# Tuning a helical minibinder against the thioesterase YigI

The starting design was a minibinder of 75 residues in four helices. Its target was YigI, a bacterial medium/long-chain acyl-CoA thioesterase.

Target sequence: MQQKIEASLEKQGLMQTLGANITLVEEGKVIIECPFKEGLSQQNGYFHAGVMTSIVDSACGYAALTMMPPNAEVLTVEFKVNFLRGMKTEKVIAIGQVLKAGRTLTVCEGKVYEATGQKILANMTATMICMQ

Starting binder sequence: GMTLFEAFASVFSQITADQKIQFVSYYDAMEEEEDEEKFQKAEAAFAAFLVKALKELGASDDDIKEYLKVLLKRQ

Co-folded model of the target and the binder:
Amino acid sequence: MQQKIEASLEKQGLMQTLGANITLVEEGKVIIECPFKEGLSQQNGYFHAGVMTSIVDSACGYAALTMMPPNAEVLTVEFKVNFLRGMKTEKVIAIGQVLKAGRTLTVCEGKVYEATGQKILANMTATMICMQ
Amino acid sequence: GMTLFEAFASVFSQITADQKIQFVSYYDAMEEEEDEEKFQKAEAAFAAFLVKALKELGASDDDIKEYLKVLLKRQ
């Protein structure tokens, strides 16, 4: 499972551009981290909201994928993201967790933390669909 | 017509997070049921949930009928 998800992340051109990497894969939970680079900033030196959104969407999608059959693929149906705190940080930590898994649909919760892991920057609720 | 994916996305854009979890529970129960009588009961339960949820959120009767047509097509 971890090798499948890491290989999938490497195929994402966006994740390669961001420099995002997987730091944890568990059943129903995936963590992706991304180091700060000036090209990822918004106008005040914070991570751009879109960057955090992309990383945590992927973390939710991969968390859902851990609940799916080995040959399945995952797509995002919808998400809502709230941005809770703006601050400078050397990296972000995006945690995706499954809340409810079904055969076709999986609901996930996502959370984005600053580098120490103590302050939350964003949260997400996302729905994923299993493609076979 | 509306695809299954479009129906999921359109419904989920309107319902609450708790209702999304309920939707998945009902929908999965319907998908898992192989006995015809139990399937029809699970299908009816899903439809009743969906009608109630969407009416409470102000969806039109015509929209609700279209969602049900798509979501129940393969009962």

Every structure and binding outcome described here was computed, not measured.

The binder laid its first two helices across several target strands and an adjoining loop. From helix 1, F5, F8 and F12 covered a largely nonpolar surface that included target V77, L105, T127 and I129. On helix 2, K20 formed a salt bridge with target E78, while I21, F23 and V24 lay over target L99, K100 and L105. Farther along that helix, D28 and E31 met the target loop running from G102 to T104.

Each trial made one mutation in the running best, which at first was the starting design.

## Trial 1: E31Q

Binder E31, on helix 2, made a backbone hydrogen bond with target R103 and also hydrogen-bonded to target T104. With glutamine in its place, the design was more likely to bind, by the model, and became the running best.

Q31 had no lasting contact with the target, but binder K20 now touched target V107, and binder S25 hydrogen-bonded to target K100. Releasing the loop may have let helix 2 settle better elsewhere.

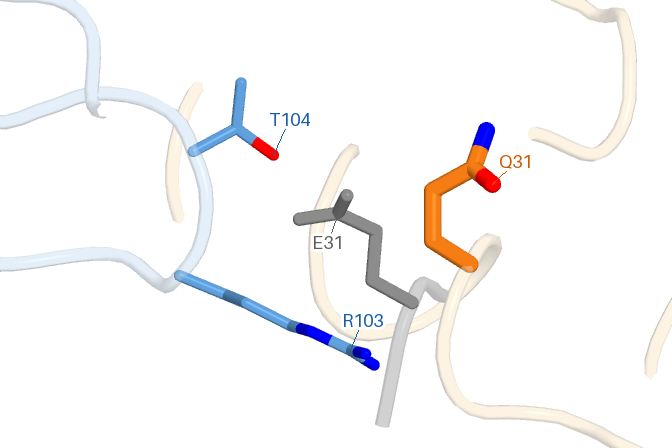
The E31Q mutation, with the old side chain in gray, the new one in orange, and target R103 and T104 in blue. Dashes in these pictures mark polar contacts in a single prediction; a bond that most other predictions lack is treated as absent in the text.

## Trial 2: A17V

Binder A17, on helix 2, only grazed target T125. The valine variant was superior by the score and was carried forward.

V17 rested against T125. Its two extra carbons probably filled a gap above the strand, where the methyl group of threonine offers a small nonpolar surface.

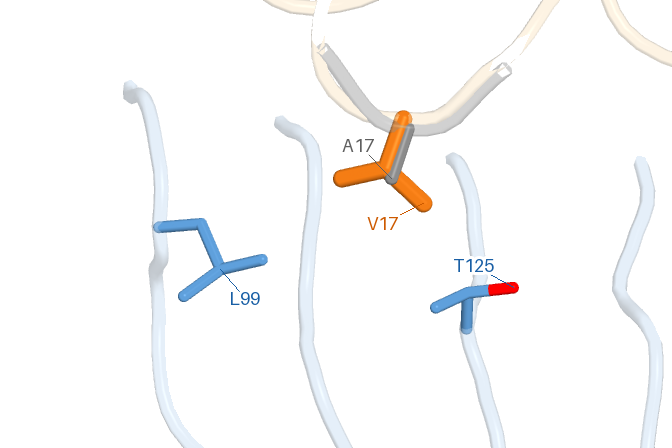
The A17V mutation beside target L99 and T125.

## Trial 3: F5R

Arginine replaced binder F5, whose ring reached from helix 1 to target V77 and I129. By the model, binding was about as likely as before, and F5 stayed.

R5 touched I129 but not V77. The hydrocarbon stem of arginine may have stood in for part of the ring, suggesting that this position did not require an aromatic residue.

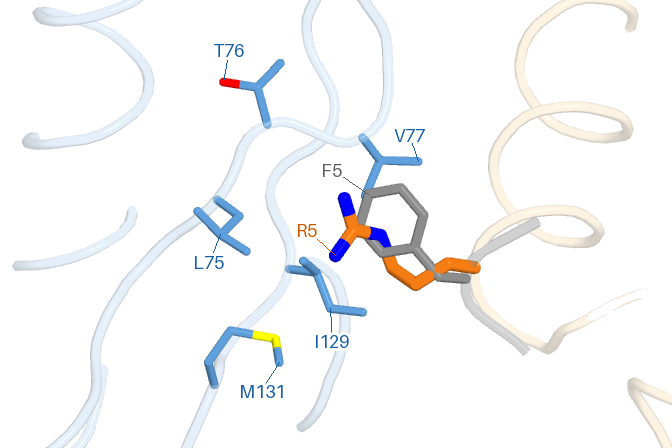
The F5R mutation with target L75, T76, V77, I129 and M131.

## Trial 4: F12L

On helix 1, binder F12 lay against target E78, L105 and T127. Changing it to leucine gave a design that was superior by the score, and this became the running best.

L12 kept E78 and T127 and gave up L105, while the neighboring binder S13 came into contact with E78. The smaller side chain plausibly let this end of the helix sit closer to the strands.

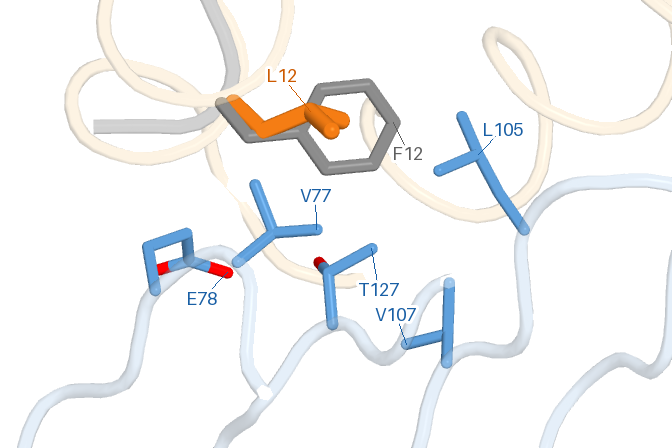
The F12L mutation among target V77, E78, L105, V107 and T127.

## Trial 5: D28Y

Binder D28, on helix 2, touched target G102 and hydrogen-bonded to the backbone of target R103. Tyrosine here made the design far less likely to bind, by the model, and was discarded.

Y28 leaned on G102 and R103, but the hydrogen bond was gone. A short carboxylate is well suited to accepting a bond from an exposed backbone NH, and contact from a bulky ring apparently could not replace that.

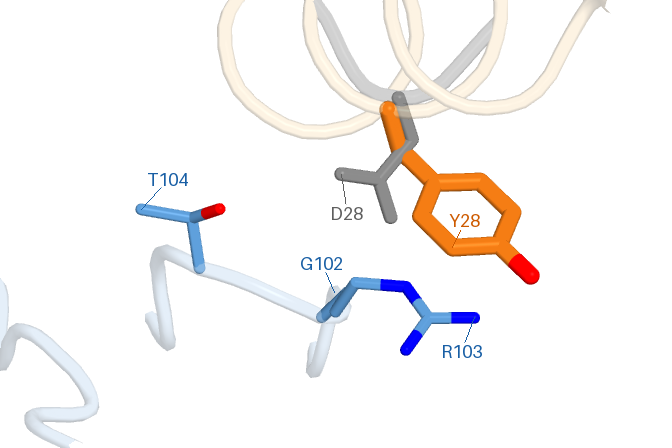
The D28Y mutation at target G102, R103 and T104.

## Trial 6: A42Y

Binder A42, on helix 3, had no persistent contact with the target. Mutating it to tyrosine left the design about level by the score, so alanine was retained.

Y42 found no partner either, probably because it sat too far from the interface for the added bulk to matter.

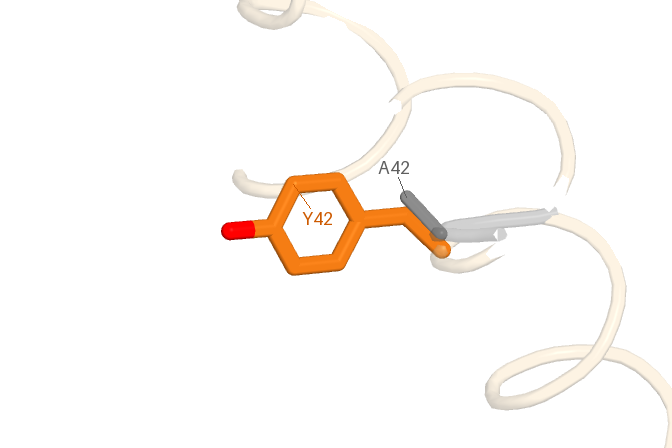
The A42Y mutation, with no target residue near enough to draw.

## Trial 7: F23N

Binder F23, on helix 2, rested on target L105. With asparagine there, the design was far inferior by the score, and the running best stood.

The variant could not be placed reliably on the target, so its contacts were unknown. Trading a large hydrophobic ring for a small polar amide probably removed cover from L105, and may also have loosened the binder's own core.

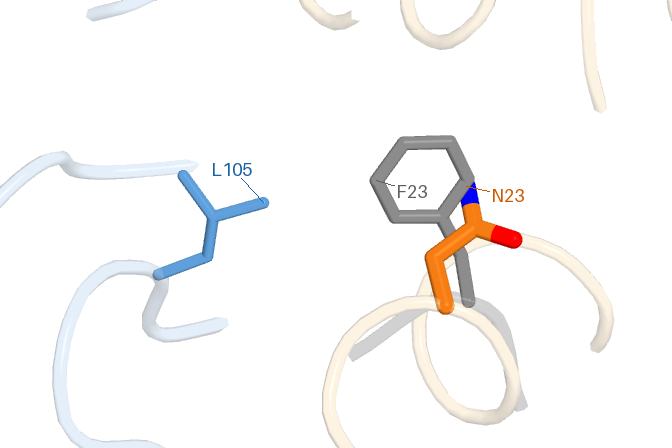
The F23N mutation next to target L105.

## Trial 8: L12M

Methionine replaced binder L12, which touched target E78 and T127. The model rated the two designs about equally likely to bind, and leucine remained.

M12 met the same two residues. A flexible aliphatic chain of similar volume seemed to fit this space as well as a branched one.

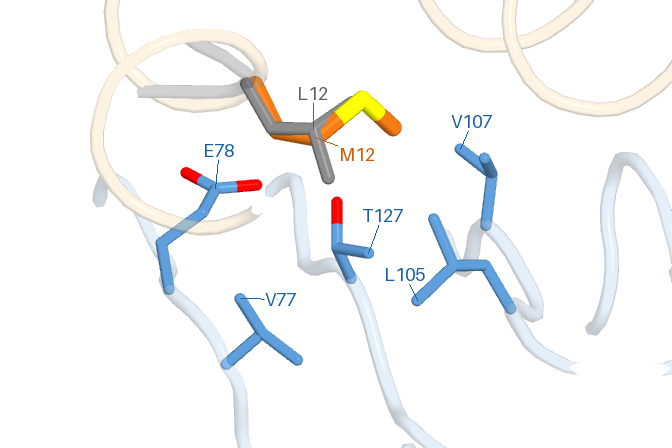
The L12M mutation with target V77, E78, L105, V107 and T127.

## Trial 9: K20M

Binder K20, on helix 2, paired its charge with target E78 and lay against target V107. The methionine variant was neither superior nor inferior by the score and was not adopted.

M20 lost the salt bridge, kept V107 and reached target A126, while binder L12 gained a backbone hydrogen bond with target K80. These gains may have offset the loss, or the salt bridge may have contributed little, as is common for ion pairs exposed to water.

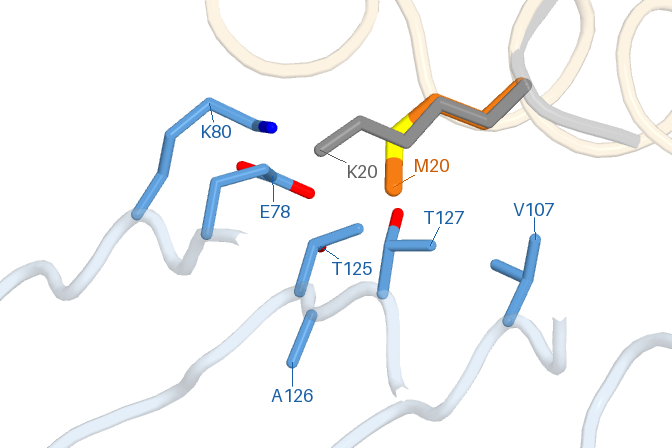
The K20M mutation among target E78, K80, V107, T125, A126 and T127.

## Trial 10: L68Q

Binder L68, on helix 4, did not engage the target. Glutamine in its place left the modelled likelihood of binding essentially unchanged, and L68 was kept.

Q68 also stayed clear of the target, which probably explains why the change in polarity mattered so little.

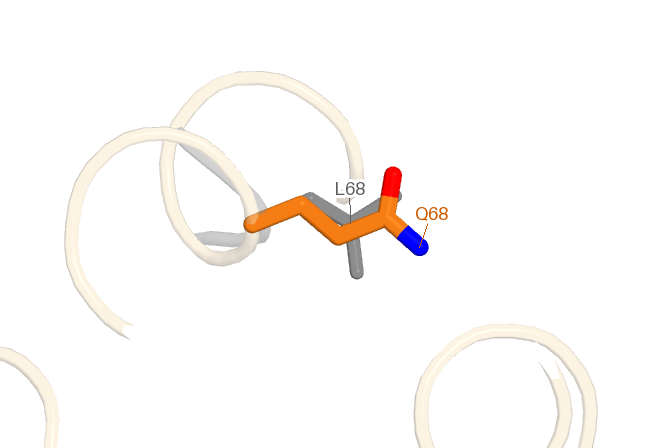
The L68Q mutation, with no target residue within drawing range.

## Trial 11: F5Y

This mutation added a hydroxyl to binder F5, the helix 1 ring over target V77 and I129. By the score it was roughly a tie, so the running best was unchanged.

Y5 preserved both contacts and added a hydrogen bond to the backbone of target T76. Polar groups must give up water to bond with each other, which may be why the new bond brought no clear gain.

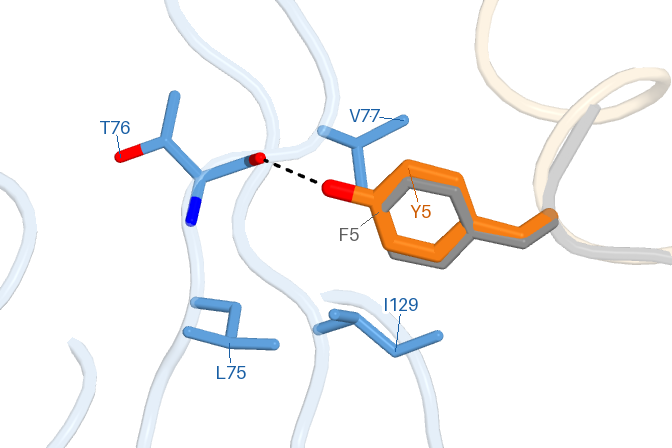
The F5Y mutation beside target L75, T76, V77 and I129.

## Trial 12: L12Y

Binder L12, in contact with target E78 and T127, was changed to tyrosine. The resulting design was much less likely to bind, by the model, and was set aside.

Y12 touched target E78, L105 and T127, as phenylalanine had. However, binder S13 lost target E78, and binder K20 lost target V107. Taken with the leucine and methionine results, this suggested that a ring here propped the binder away from the strands, with the hydroxyl perhaps adding a cost of its own.

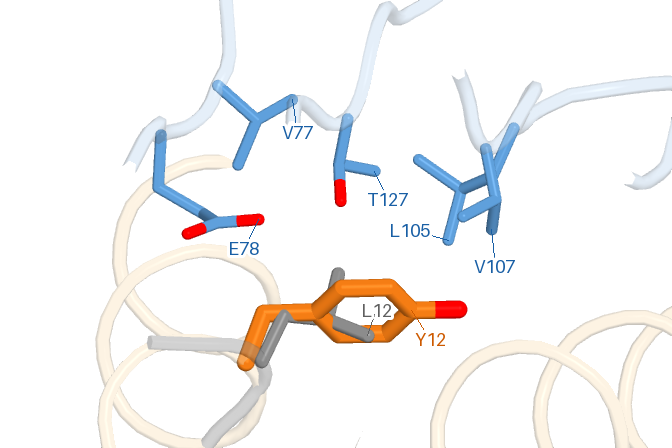
The L12Y mutation among target V77, E78, L105, V107 and T127.

## Trial 13: F23W

Tryptophan replaced binder F23, the helix 2 ring against target L105. The variant proved inferior by the score, and phenylalanine stayed.

W23 still touched L105, so the contacts alone did not explain the decline. Since asparagine had also fared poorly, the site may have needed a hydrophobic group close to phenylalanine in size.

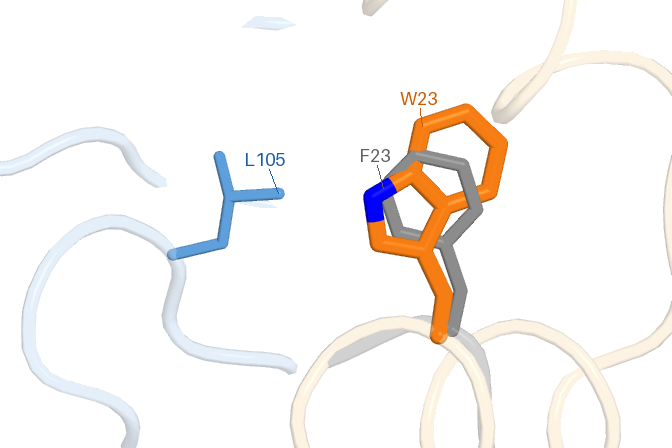
The F23W mutation next to target L105.

## Trial 14: I21V

In the running best, binder I21 on helix 2 leaned on target K100. Shortening it to valine made binding no more or less likely, by the model, and the mutation was not kept.

V21 still reached K100, so the extra carbon of isoleucine appeared dispensable.

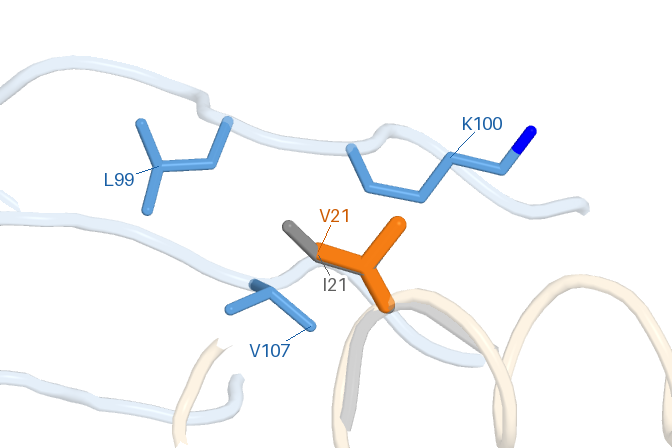
The I21V mutation with target L99, K100 and V107.

## Trial 15: E37A

Binder E37, on helix 3, had no regular partner on the target. Its alanine variant was comparable by the score, and glutamate was retained.

A37 likewise made no lasting contact, suggesting that this distant charge had little bearing on the interface.

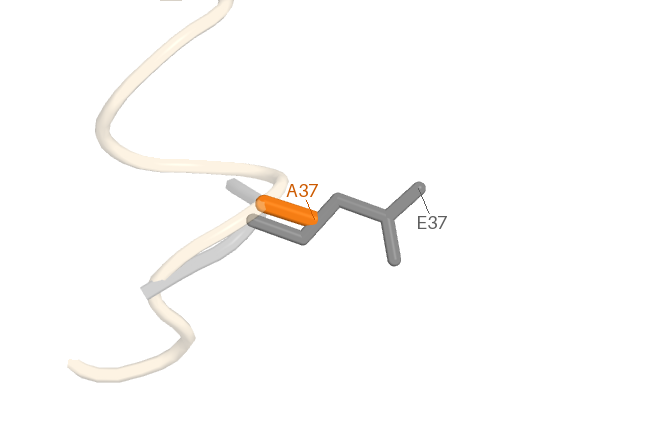
The E37A mutation, with no target residue close enough to show.

## Trial 16: V24M

Binder V24, in the middle of helix 2, sat against target K100 and L105. Methionine there left the design far inferior by the score, so valine remained.

M24 kept both contacts and added target A101 and V107. Meanwhile, binder S25 lost its hydrogen bond to K100, and binder D28 lost its contact with target G102. The longer side chain probably acted as a wedge, touching more of the target while lifting its neighbors away.

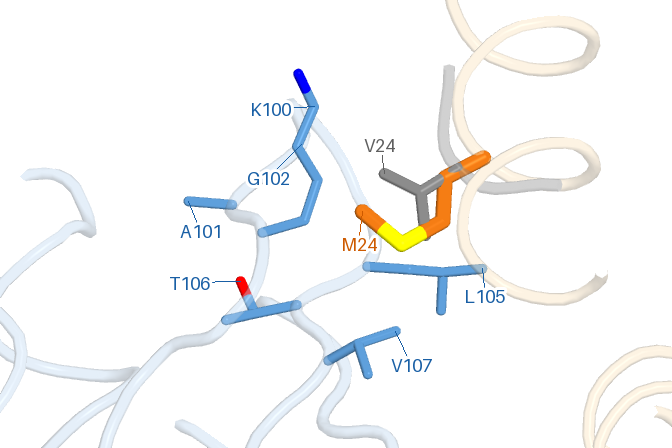
The V24M mutation among target K100, A101, G102, L105, T106 and V107.

## Trial 17: S25N

Binder S25, on helix 2, hydrogen-bonded to target K100. With asparagine, the design was about as likely to bind, by the model, and serine was kept.

N25 also bonded to K100. Both side chains offer an oxygen that can accept a hydrogen bond from lysine, which may have made them interchangeable.

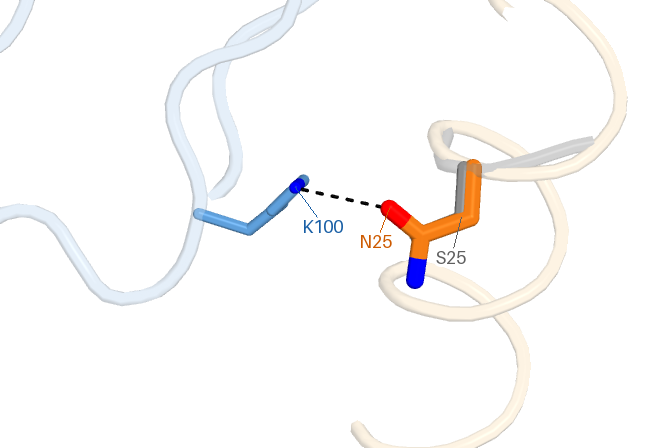
The S25N mutation beside target K100.

## The overall best design

The best design carried E31Q, A17V and F12L. By the model, it was far more likely to bind than the starting design.

Final binder sequence: GMTLFEAFASVLSQITVDQKIQFVSYYDAMQEEEDEEKFQKAEAAFAAFLVKALKELGASDDDIKEYLKVLLKRQ

Its interface was predicted with confidence and still came from helices 1 and 2. Binder S13, V17 and S25 had joined it, as had Y27, which lay against target T104.

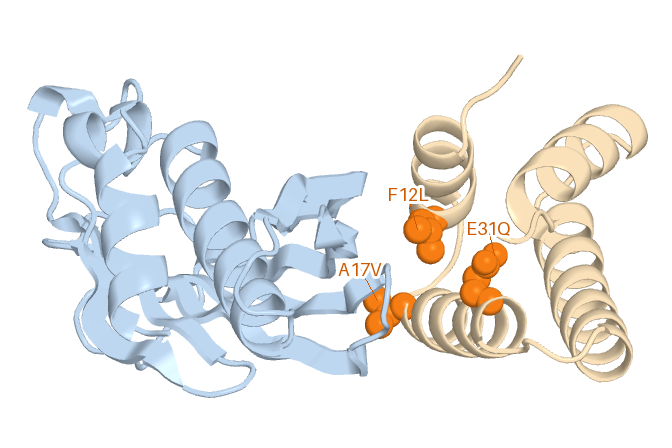
The final complex, with the target in pale blue, the binder in pale orange, and the side chains that differ from the start as orange spheres.

## What this target wants from a binder

The predictions favored closely fitted nonpolar side chains over the target's strands. On the binder, that meant leucine or methionine at position 12 against target E78 and T127, valine at 17 against target T125, phenylalanine at 23 against target L105, and a compact valine at 24 against target K100 and L105. Binder F8 also covered target T104, L105 and I129, but was never varied.

At the target's loop, the predictions favored aspartate at binder position 28, bonded to the backbone of target R103, and neutral glutamine over glutamate at binder position 31.

Other binder positions were more forgiving. Position 5 accepted arginine or tyrosine, 20 accepted methionine, 21 accepted valine and 25 accepted asparagine. The mutations tried on helices 3 and 4 made little difference.

The predictions argued against an aromatic ring at binder position 12, a small polar residue or an oversized ring at 23, a long side chain at 24, and a bulky replacement that sacrificed the hydrogen bond at 28. Overall, they favored side chains that let their neighbors stay in contact, even over larger ones that reached more of the target.